# Shaping a nanobody against a STAS/SEC14 domain protein

The target is a STAS/SEC14 domain-containing protein from Flavobacteriaceae, and the sequence used here may be just one domain of it. The binding site spans a helical stretch, a neighbouring strand and the start of a loop. The binder is a 118-residue nanobody.

Target sequence: MVQKINTDFCELHLYTKYAILKVFENVFYDVEKATIVQRKFQDFFENKPFVLISDRNIKHEVDFKLYKSNTLQNIEGLAIVSANPEERERAVLEQPHFSKSFAFFEKLGDAQNWAEAFFR

Starting nanobody: QVQLQESGGGLVQAGGSLRLSCTTSGFTSGIRIVSWFRQAPGEEREFVGRIELSDGSTRYADSVKGRFTISRDNAKNTFYLQMNSLKTEDTAVYYCIALTPRTGLFYWGQGTQVTVSS

Here is the predicted structure of the unmutated complex.
């Protein structure tokens, strides 16, 4: 892990070519929050492509309007992580809204392995 | 090449039955889960049911529980959605989705239209 950033609604764990987003319990992760996070990504990745891992093991809500916004710039792969089968079924519904590579994992380590291999 | 192909959709009267098929090919690493989703006109896609291939267990959305059954034919690499006691609200495009065990990827079929007339 190169850097860790805390906001009042999430933790970001930044690596050379990927990031882990950990939204706090009961937060509604909307376009406004995603815009703040995208600015953090721009500062760190400087318009280079990267993978985003959305760790959803802590329950929160995601506004699917963010897929229609410009808050996912330079994200070439998106992985959703949850041990909860209901989150897997939601990820199936999200996948058509993301035009790049999309994956679901039950374990964070598997998503990290996928992200580390992504650009090789 | 990995492929899923749905078939068996069509027009049916309320109270009738249909069986949808999902034929799989090219899954050399196997399939962990097959799910069915549907999308009615002007609606969001919704979960219908799933089968876990490891133990054969199934789960269904409340709206279809007791009326729809998922089954498998290992010899033909085919999964079925048996739909009984159909209602007009079951009208939708039906999709099968496969989840792979190691890569975590979702593979969608093209969809098949089911239309239930009153």
């Amino acid at each position: 892990m190169v850097q860790k950033i805390n906001t009042d609604f999430c933790e970001l764990h930044l690596y050379t070519k990927y990031a882990i987003l950990k939204v706090f319990e009961n937060v509604f992760y909307d376009v406004e929050k995603a815009t703040i996070v995208q600015r953090k990504f721009q500062d760190f990745f400087e318009n280079k492509p990267f993978v985003l891992i959305s760790d959803r093991n802590i329950k929160h809500e995601v506004d699917f309007k963010l897929y229609k916004s410009n808050t996912l710039q330079n994200i070439e792969g998106l992985a959703i992580v949850s041990a909860n089968p209901e989150e897997r079924e939601r990820a199936v519904l999200e996948q058509p809204h993301f035009s790049k590579s999309f994956a679901f994992f039950e374990k964070l380590g598997d998503a990290q392995n996928w992200a580390e291999a992504f650009f090789r | 090449q990995v492929q899923l192909q749905e078939s068996g959709g069509g027009l049916v009267q309320a109270g009738g039955s249909l069986r949808l098929s999902c034929t799989t090919s090219g899954f050399t690493s196997g399939i962990r889960i097959v799910s069915w989703f549907r999308q009615a006109p002007g609606e969001e896609r919704e979960f219908v049911g799933r089968i876990e291939l490891s133990d054969g267990s199934t789960r269904y959305a409340d709206s279809v529980k007791g009326r729809f059954t998922i089954s498998r034919d290992n010899a033909k690499n085919t999964f079925y959605l048996q739909m009984n006691s159909l209602k007009t609200e079951d009208t939708a495009v039906y999709y099968c989705i496969a989840l792979t065990p190691r890569t975590g990827l979702f593979y969608w079929g093209q969809g098949t239209q089911v239309t239930v007339s009153s």

All structures and outcomes here are computed predictions that have not been verified by measurement. Each candidate is made from, and compared with, the working design, meaning the best one so far. Residues are numbered sequentially along each chain, without an antibody numbering scheme.

## 1. p.Pro101Ser

Problem: Binder Pro101, in CDR3, has no lasting contact with the target. Does the p.Pro101Ser variant gain or lose predicted affinity?

Solution: Neither; predicted affinity is about the same, and proline stays. Serine makes no steady contact either, which probably explains the indifference.

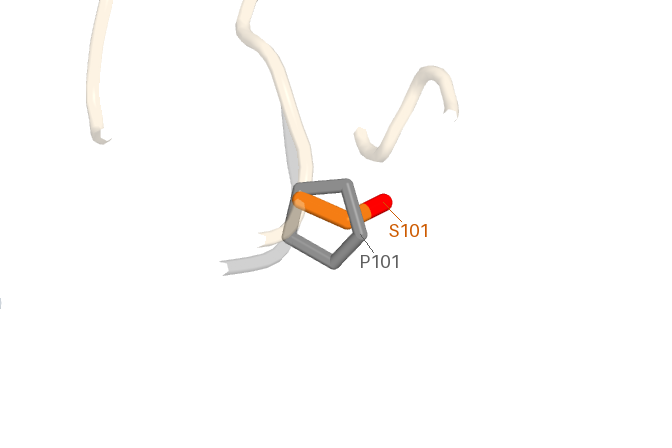
Close-up of p.Pro101Ser, with the old side chain gray and the new one orange; target residues, blue in other close-ups, are too distant to be drawn. Throughout, dashed lines are the polar contacts of just the one model drawn; a bond that most other predictions lack is treated as absent in the text.

## 2. p.Ile33Leu

Problem: Binder Ile33, in CDR1, rests against target Arg88. Does p.Ile33Leu make the modelled nanobody stick better?

Solution: No, predicted binding is worse, and the substitution is dropped. The candidate has no reliably modelled pose, so contacts cannot explain the loss.

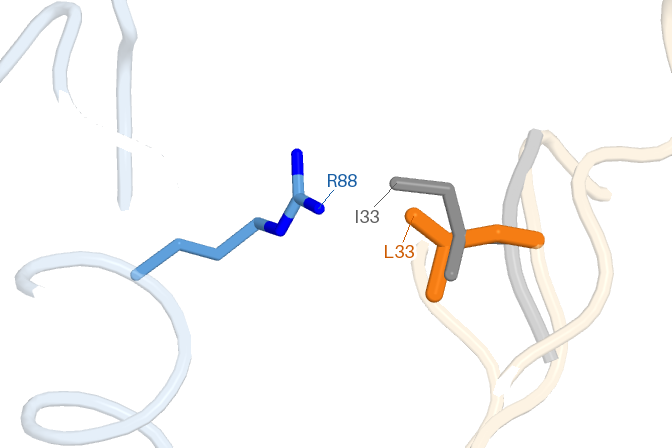
The p.Ile33Leu substitution beside target Arg88.

## 3. p.Leu105Gln

Problem: Binder Leu105, in CDR3, only grazes Phe102 and Ala103 on the target strand. Is p.Leu105Gln expected to strengthen binding?

Solution: Yes, the predicted gain is large, and this candidate becomes the working design. Gln105 forms a hydrogen bond to the backbone of target Phe102. Its amide probably satisfies a polar backbone group that leucine's hydrocarbon side chain cannot.

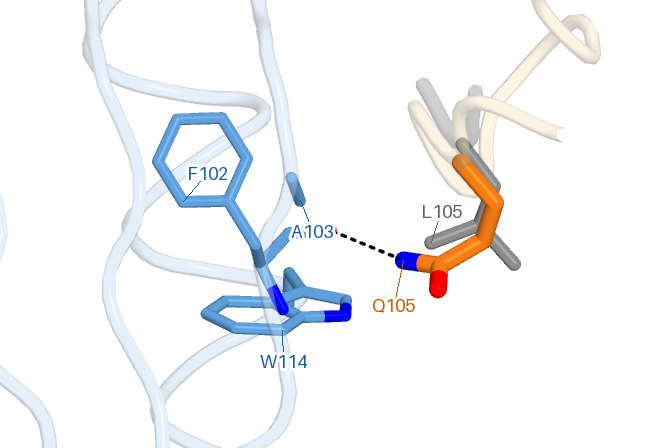
The p.Leu105Gln substitution with target Phe102, Ala103 and Trp114.

## 4. p.Ile33Glu

Problem: Binder Ile33 still lies against Arg88 in the target helix. Does the p.Ile33Glu variant lose predicted affinity?

Solution: No, it gains predicted affinity, and Glu33 is carried forward. Glutamate keeps the packing and adds a salt bridge to Arg88, while binder Leu99 now meets that arginine too. Complementing the positive charge is the likely benefit, something neither isoleucine nor leucine offers.

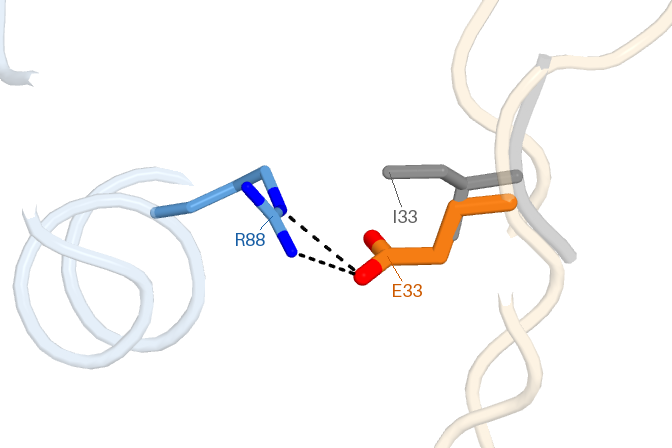
The p.Ile33Glu substitution beside target Arg88.

## 5. p.Glu52Arg

Problem: Binder Glu52, in CDR2, also forms a salt bridge with target Arg88. Is the target predicted to be bound less tightly after p.Glu52Arg?

Solution: Yes, less tightly in the model, so Glu52 stays. Arg52 pairs with target Glu106 instead. Binder Ser35 gains a hydrogen bond to target Arg88, and binder Arg59 meets target Pro85. However, binder Arg50 loses its salt bridge to target Glu89, and binder Leu99 leaves Arg88. The new contacts apparently fail to repay what the charge reversal disrupts.

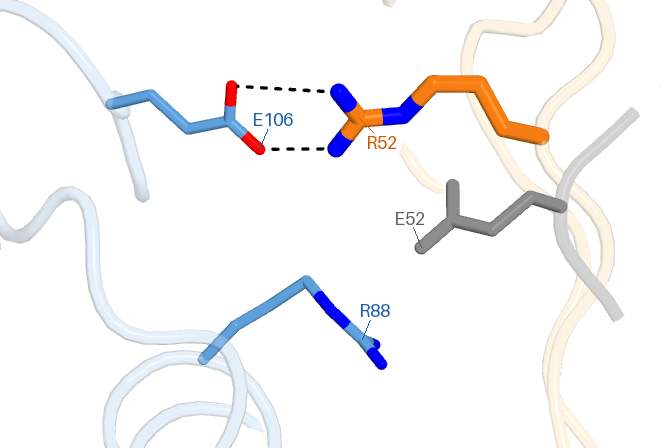
The p.Glu52Arg substitution with target Arg88 and Glu106.

## 6. p.Leu99Phe

Problem: Binder Leu99, in CDR3, leans on target Arg88. Is the modelled interaction likely to be reinforced by p.Leu99Phe?

Solution: Yes, it is predicted to be greatly reinforced, and Phe99 joins the working design. The ring touches both Arg88 and Phe104 of the target, and binder Phe106 regains a contact with Arg88 seen in the starting design. A broad, flat ring probably spans the arginine and the aromatic strand residue better than leucine can.

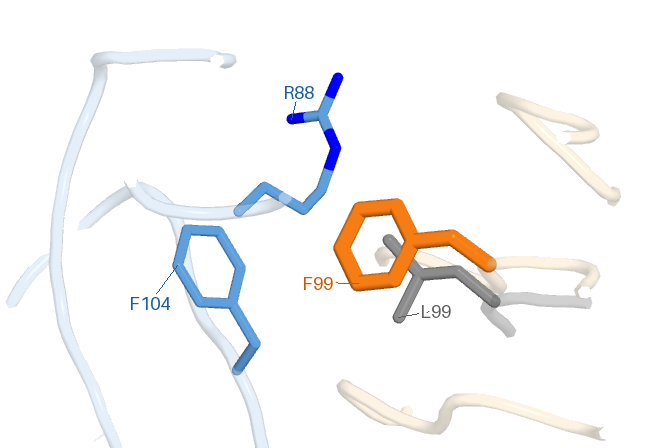
The p.Leu99Phe substitution with target Arg88 and Phe104.

## 7. p.Phe106His

Problem: Binder Phe106, in CDR3, nestles among Arg88, Ala91, Val92 and Gln95 of the target's helical stretch and Phe102 and Phe104 of its strand. Does p.Phe106His raise or lower predicted affinity?

Solution: It lowers predicted affinity sharply, so Phe106 stays. His106 packs against only target Val92 and Phe104, with a backbone hydrogen bond to target Gln95. The smaller, more polar ring seems a poor match for this largely hydrophobic pocket.

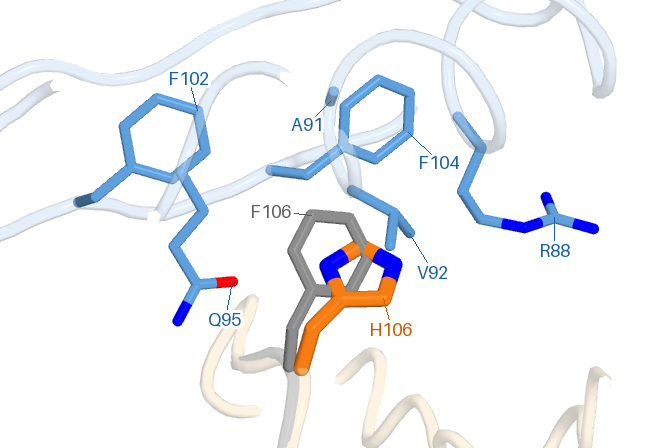
The p.Phe106His substitution among target Arg88, Ala91, Val92, Gln95, Phe102 and Phe104.

## 8. p.Arg59Lys

Problem: Binder Arg59, in CDR2, forms salt bridges with target Glu86 and Glu89. Does p.Arg59Lys give the nanobody a better predicted grip?

Solution: No, computed binding stays roughly where it was, and arginine is retained. Lysine makes the same salt bridges, suggesting that the positive charge matters more than the group carrying it.

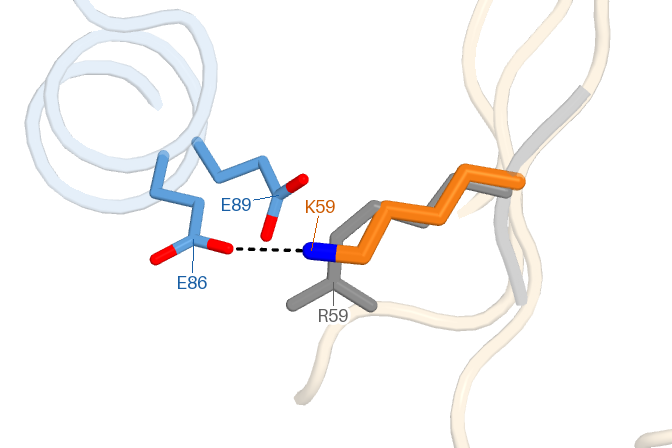
The p.Arg59Lys substitution with target Glu86 and Glu89.

## 9. p.Gly104Ile

Problem: Binder Gly104, in CDR3, shares a backbone-to-backbone hydrogen bond with target Phe104. Is p.Gly104Ile expected to strengthen binding?

Solution: No, it is predicted to weaken binding greatly, and glycine stays. Ile104 keeps the hydrogen bond and touches target Phe105, but packing shifts elsewhere. Binder Phe99 trades target Phe104 for Val92, while binder Phe37 and Ile97 lose target Glu89 and Val92, respectively. Accommodating the branched side chain probably displaces the surrounding interface.

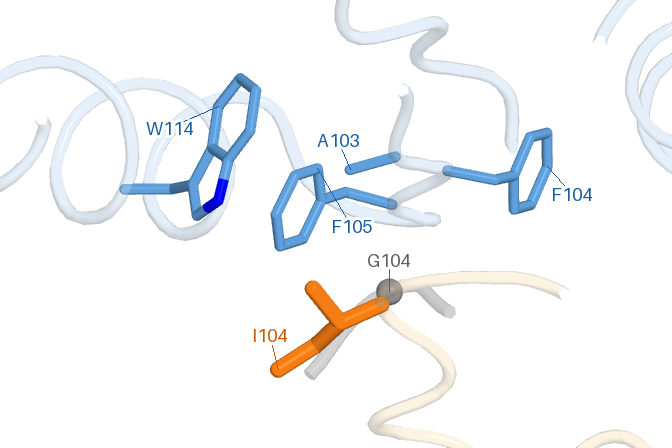
The p.Gly104Ile substitution with target Ala103, Phe104, Phe105 and Trp114.

## 10. p.Gly104Asp

Problem: Binder Gly104 meets target Phe104 through its backbone alone. Does the p.Gly104Asp variant lose predicted affinity?

Solution: Yes, much predicted affinity is lost, and the candidate is set aside. Asp104 also keeps the backbone bond and reaches target Phe105, but binder Gln105 loses its hydrogen bond to target Phe102. With both a hydrophobic and a charged replacement faring badly, the likely trouble is added bulk or the loss of glycine's backbone freedom.

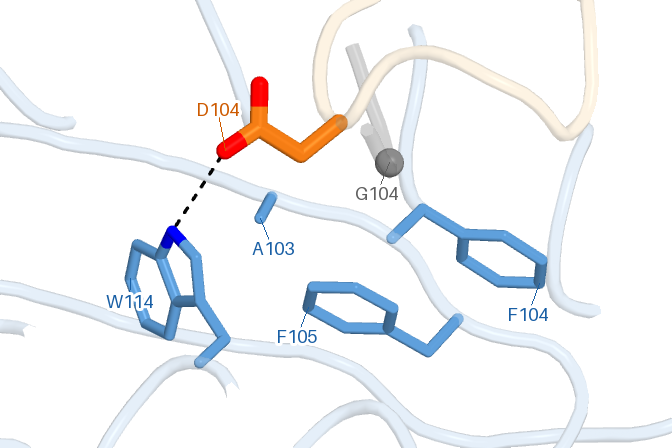
The p.Gly104Asp substitution with target Ala103, Phe104, Phe105 and Trp114.

## 11. p.Phe106Thr

Problem: The ring of binder Phe106 touches both the target's helical stretch and its strand. Will the target be bound less tightly in the model after p.Phe106Thr?

Solution: Yes, predicted binding is far looser, and the working design is unchanged. Thr106 merely brushes target Val92 and Gln95. Binder Ile97 also loses Val92, and binder Gln105 loses its bond to target Phe102. Threonine is probably too short to fill the pocket and steady the nearby contacts.

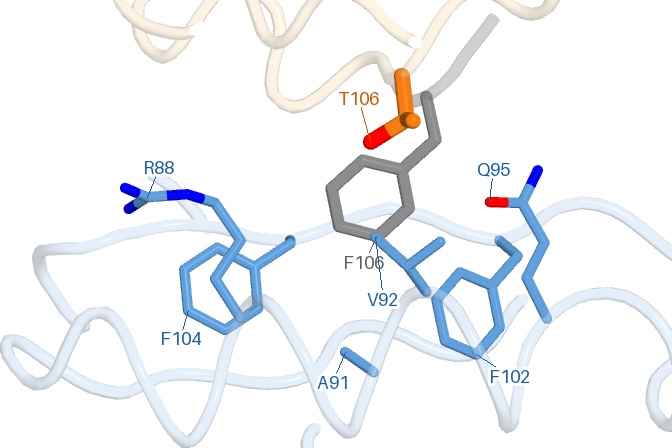
The p.Phe106Thr substitution among target Arg88, Ala91, Val92, Gln95, Phe102 and Phe104.

## 12. p.Phe99Glu

Problem: Binder Phe99 lies against target Arg88 and Phe104. Is p.Phe99Glu expected to reinforce the interaction?

Solution: No, the predicted interaction is severely undermined, so Phe99 stays. Glu99 forms a salt bridge with Arg88, but binder Glu33 and Glu52 lose theirs, and the aromatic packing is gone. Another acid seems to compete for an arginine that already has partners.

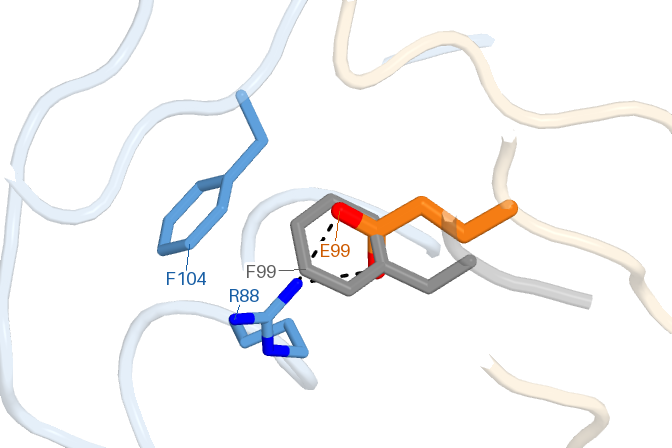
The p.Phe99Glu substitution with target Arg88 and Phe104.

## 13. p.Gly104Phe

Problem: Binder Gly104 is hydrogen-bonded to the backbone of the target strand. Does the p.Gly104Phe variant gain or lose computed affinity?

Solution: It loses a great deal of computed affinity and is not kept. The new ring touches target Arg88, Phe104 and Glu106, but the backbone bond disappears. Binder Gln105 also loses its bond to target Phe102, and binder Phe106 parts from Arg88. As with isoleucine and aspartate, a side chain here probably disturbs how CDR3 sits on the target.

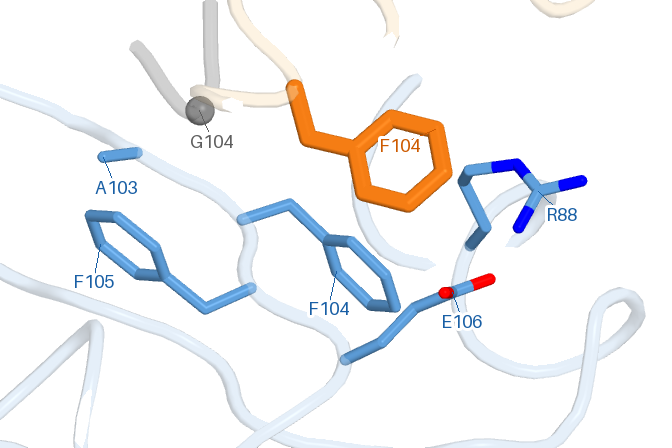
The p.Gly104Phe substitution with target Arg88, Ala103, Phe104, Phe105 and Glu106.

## 14. p.Phe106Ala

Problem: Binder Phe106 contacts hydrophobic target residues including Ala91, Val92 and Phe102. Does p.Phe106Ala make the modelled nanobody stick better?

Solution: No, predicted binding is far worse, and phenylalanine remains. The model settles on no trustworthy arrangement, so there are no contacts to interpret. A lone methyl group would plausibly leave most of the pocket empty.

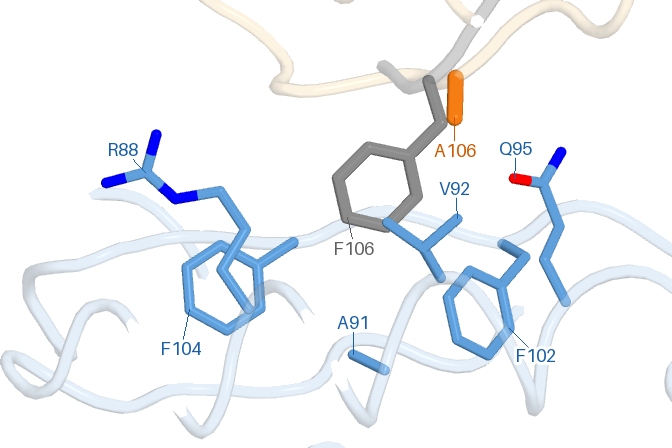
The p.Phe106Ala substitution among target Arg88, Ala91, Val92, Gln95, Phe102 and Phe104.

## 15. p.Phe106Asn

Problem: Binder Phe106 also borders the polar target residues Arg88 and Gln95. Is p.Phe106Asn expected to strengthen binding?

Solution: No, binding is predicted to be much weaker, and the substitution is dropped. Asn106 only skims target Val92 and Gln95. In the binder framework, Phe37 loses target Glu89 and Trp108 loses its hydrogen bond to Gln95. Like the other replacements here, asparagine probably offers too little hydrophobic surface.

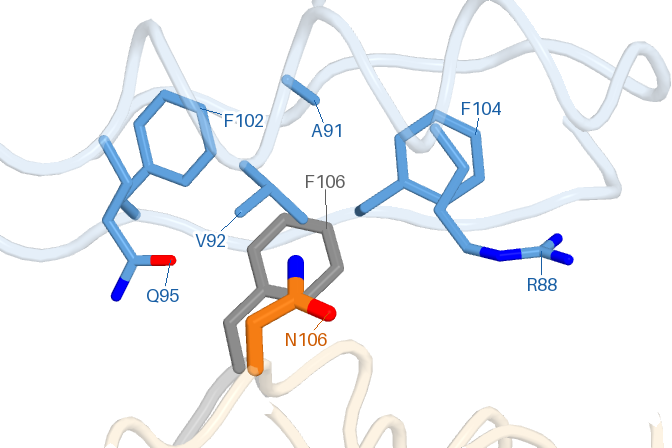
The p.Phe106Asn substitution among target Arg88, Ala91, Val92, Gln95, Phe102 and Phe104.

## 16. p.Gly56Asp

Problem: Binder Gly56, in CDR2, makes no consistent contact with the target. Does the p.Gly56Asp variant lose predicted affinity?

Solution: No, predicted affinity is roughly preserved, and the working design keeps glycine. Asp56 finds no steady partner either, so its charge probably sits too far away to matter.

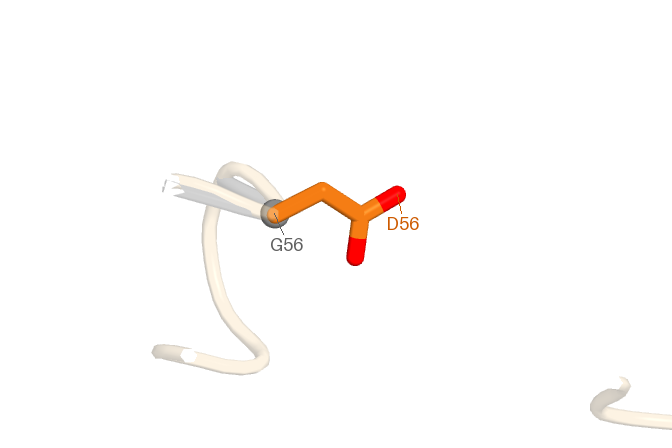
The p.Gly56Asp substitution, with no target residue near enough to be drawn.

## The resulting design

The best design overall is candidate 6, which carries p.Ile33Glu + p.Leu99Phe + p.Leu105Gln. It is predicted to bind far better than the starting nanobody, and its interface is modelled with confidence.

Final nanobody: QVQLQESGGGLVQAGGSLRLSCTTSGFTSGIREVSWFRQAPGEEREFVGRIELSDGSTRYADSVKGRFTISRDNAKNTFYLQMNSLKTEDTAVYYCIAFTPRTGQFYWGQGTQVTVSS

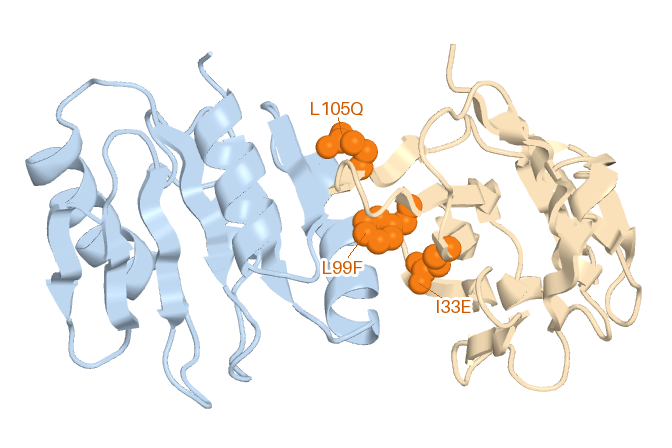
The whole final complex, with the target pale blue, the binder pale orange and the side chains that differ from the start as orange spheres.

## What this target wants from a binder

The predictions favor aromatic packing across the target's helix and strand. Binder Phe106 fills the pocket between them, and binder Phe99 covers target Arg88 and Phe104. Binder Phe37, Phe47, Ile97 and Trp108 add contacts along the helical stretch, although no candidate varies them.

Along the strand, the predictions favor hydrogen bonds to the target backbone, made by glycine at binder position 104 and a glutamine side chain at 105.

Around this core, they favor matched charges. Binder Glu33 and Glu52 pair with target Arg88, while either arginine or lysine at binder position 59 serves target Glu86 and Glu89. Binder Arg32 and Arg50, both unvaried, bridge to target Glu106 and Glu89, respectively.

The changes to avoid in the binder, according to the model, are smaller or more polar residues at 106, added bulk at 104, leucine at 33, a reversed charge at 52 and a competing acid at 99. The substitutions at 56 and 101, which lack steady target contact, make little predicted difference.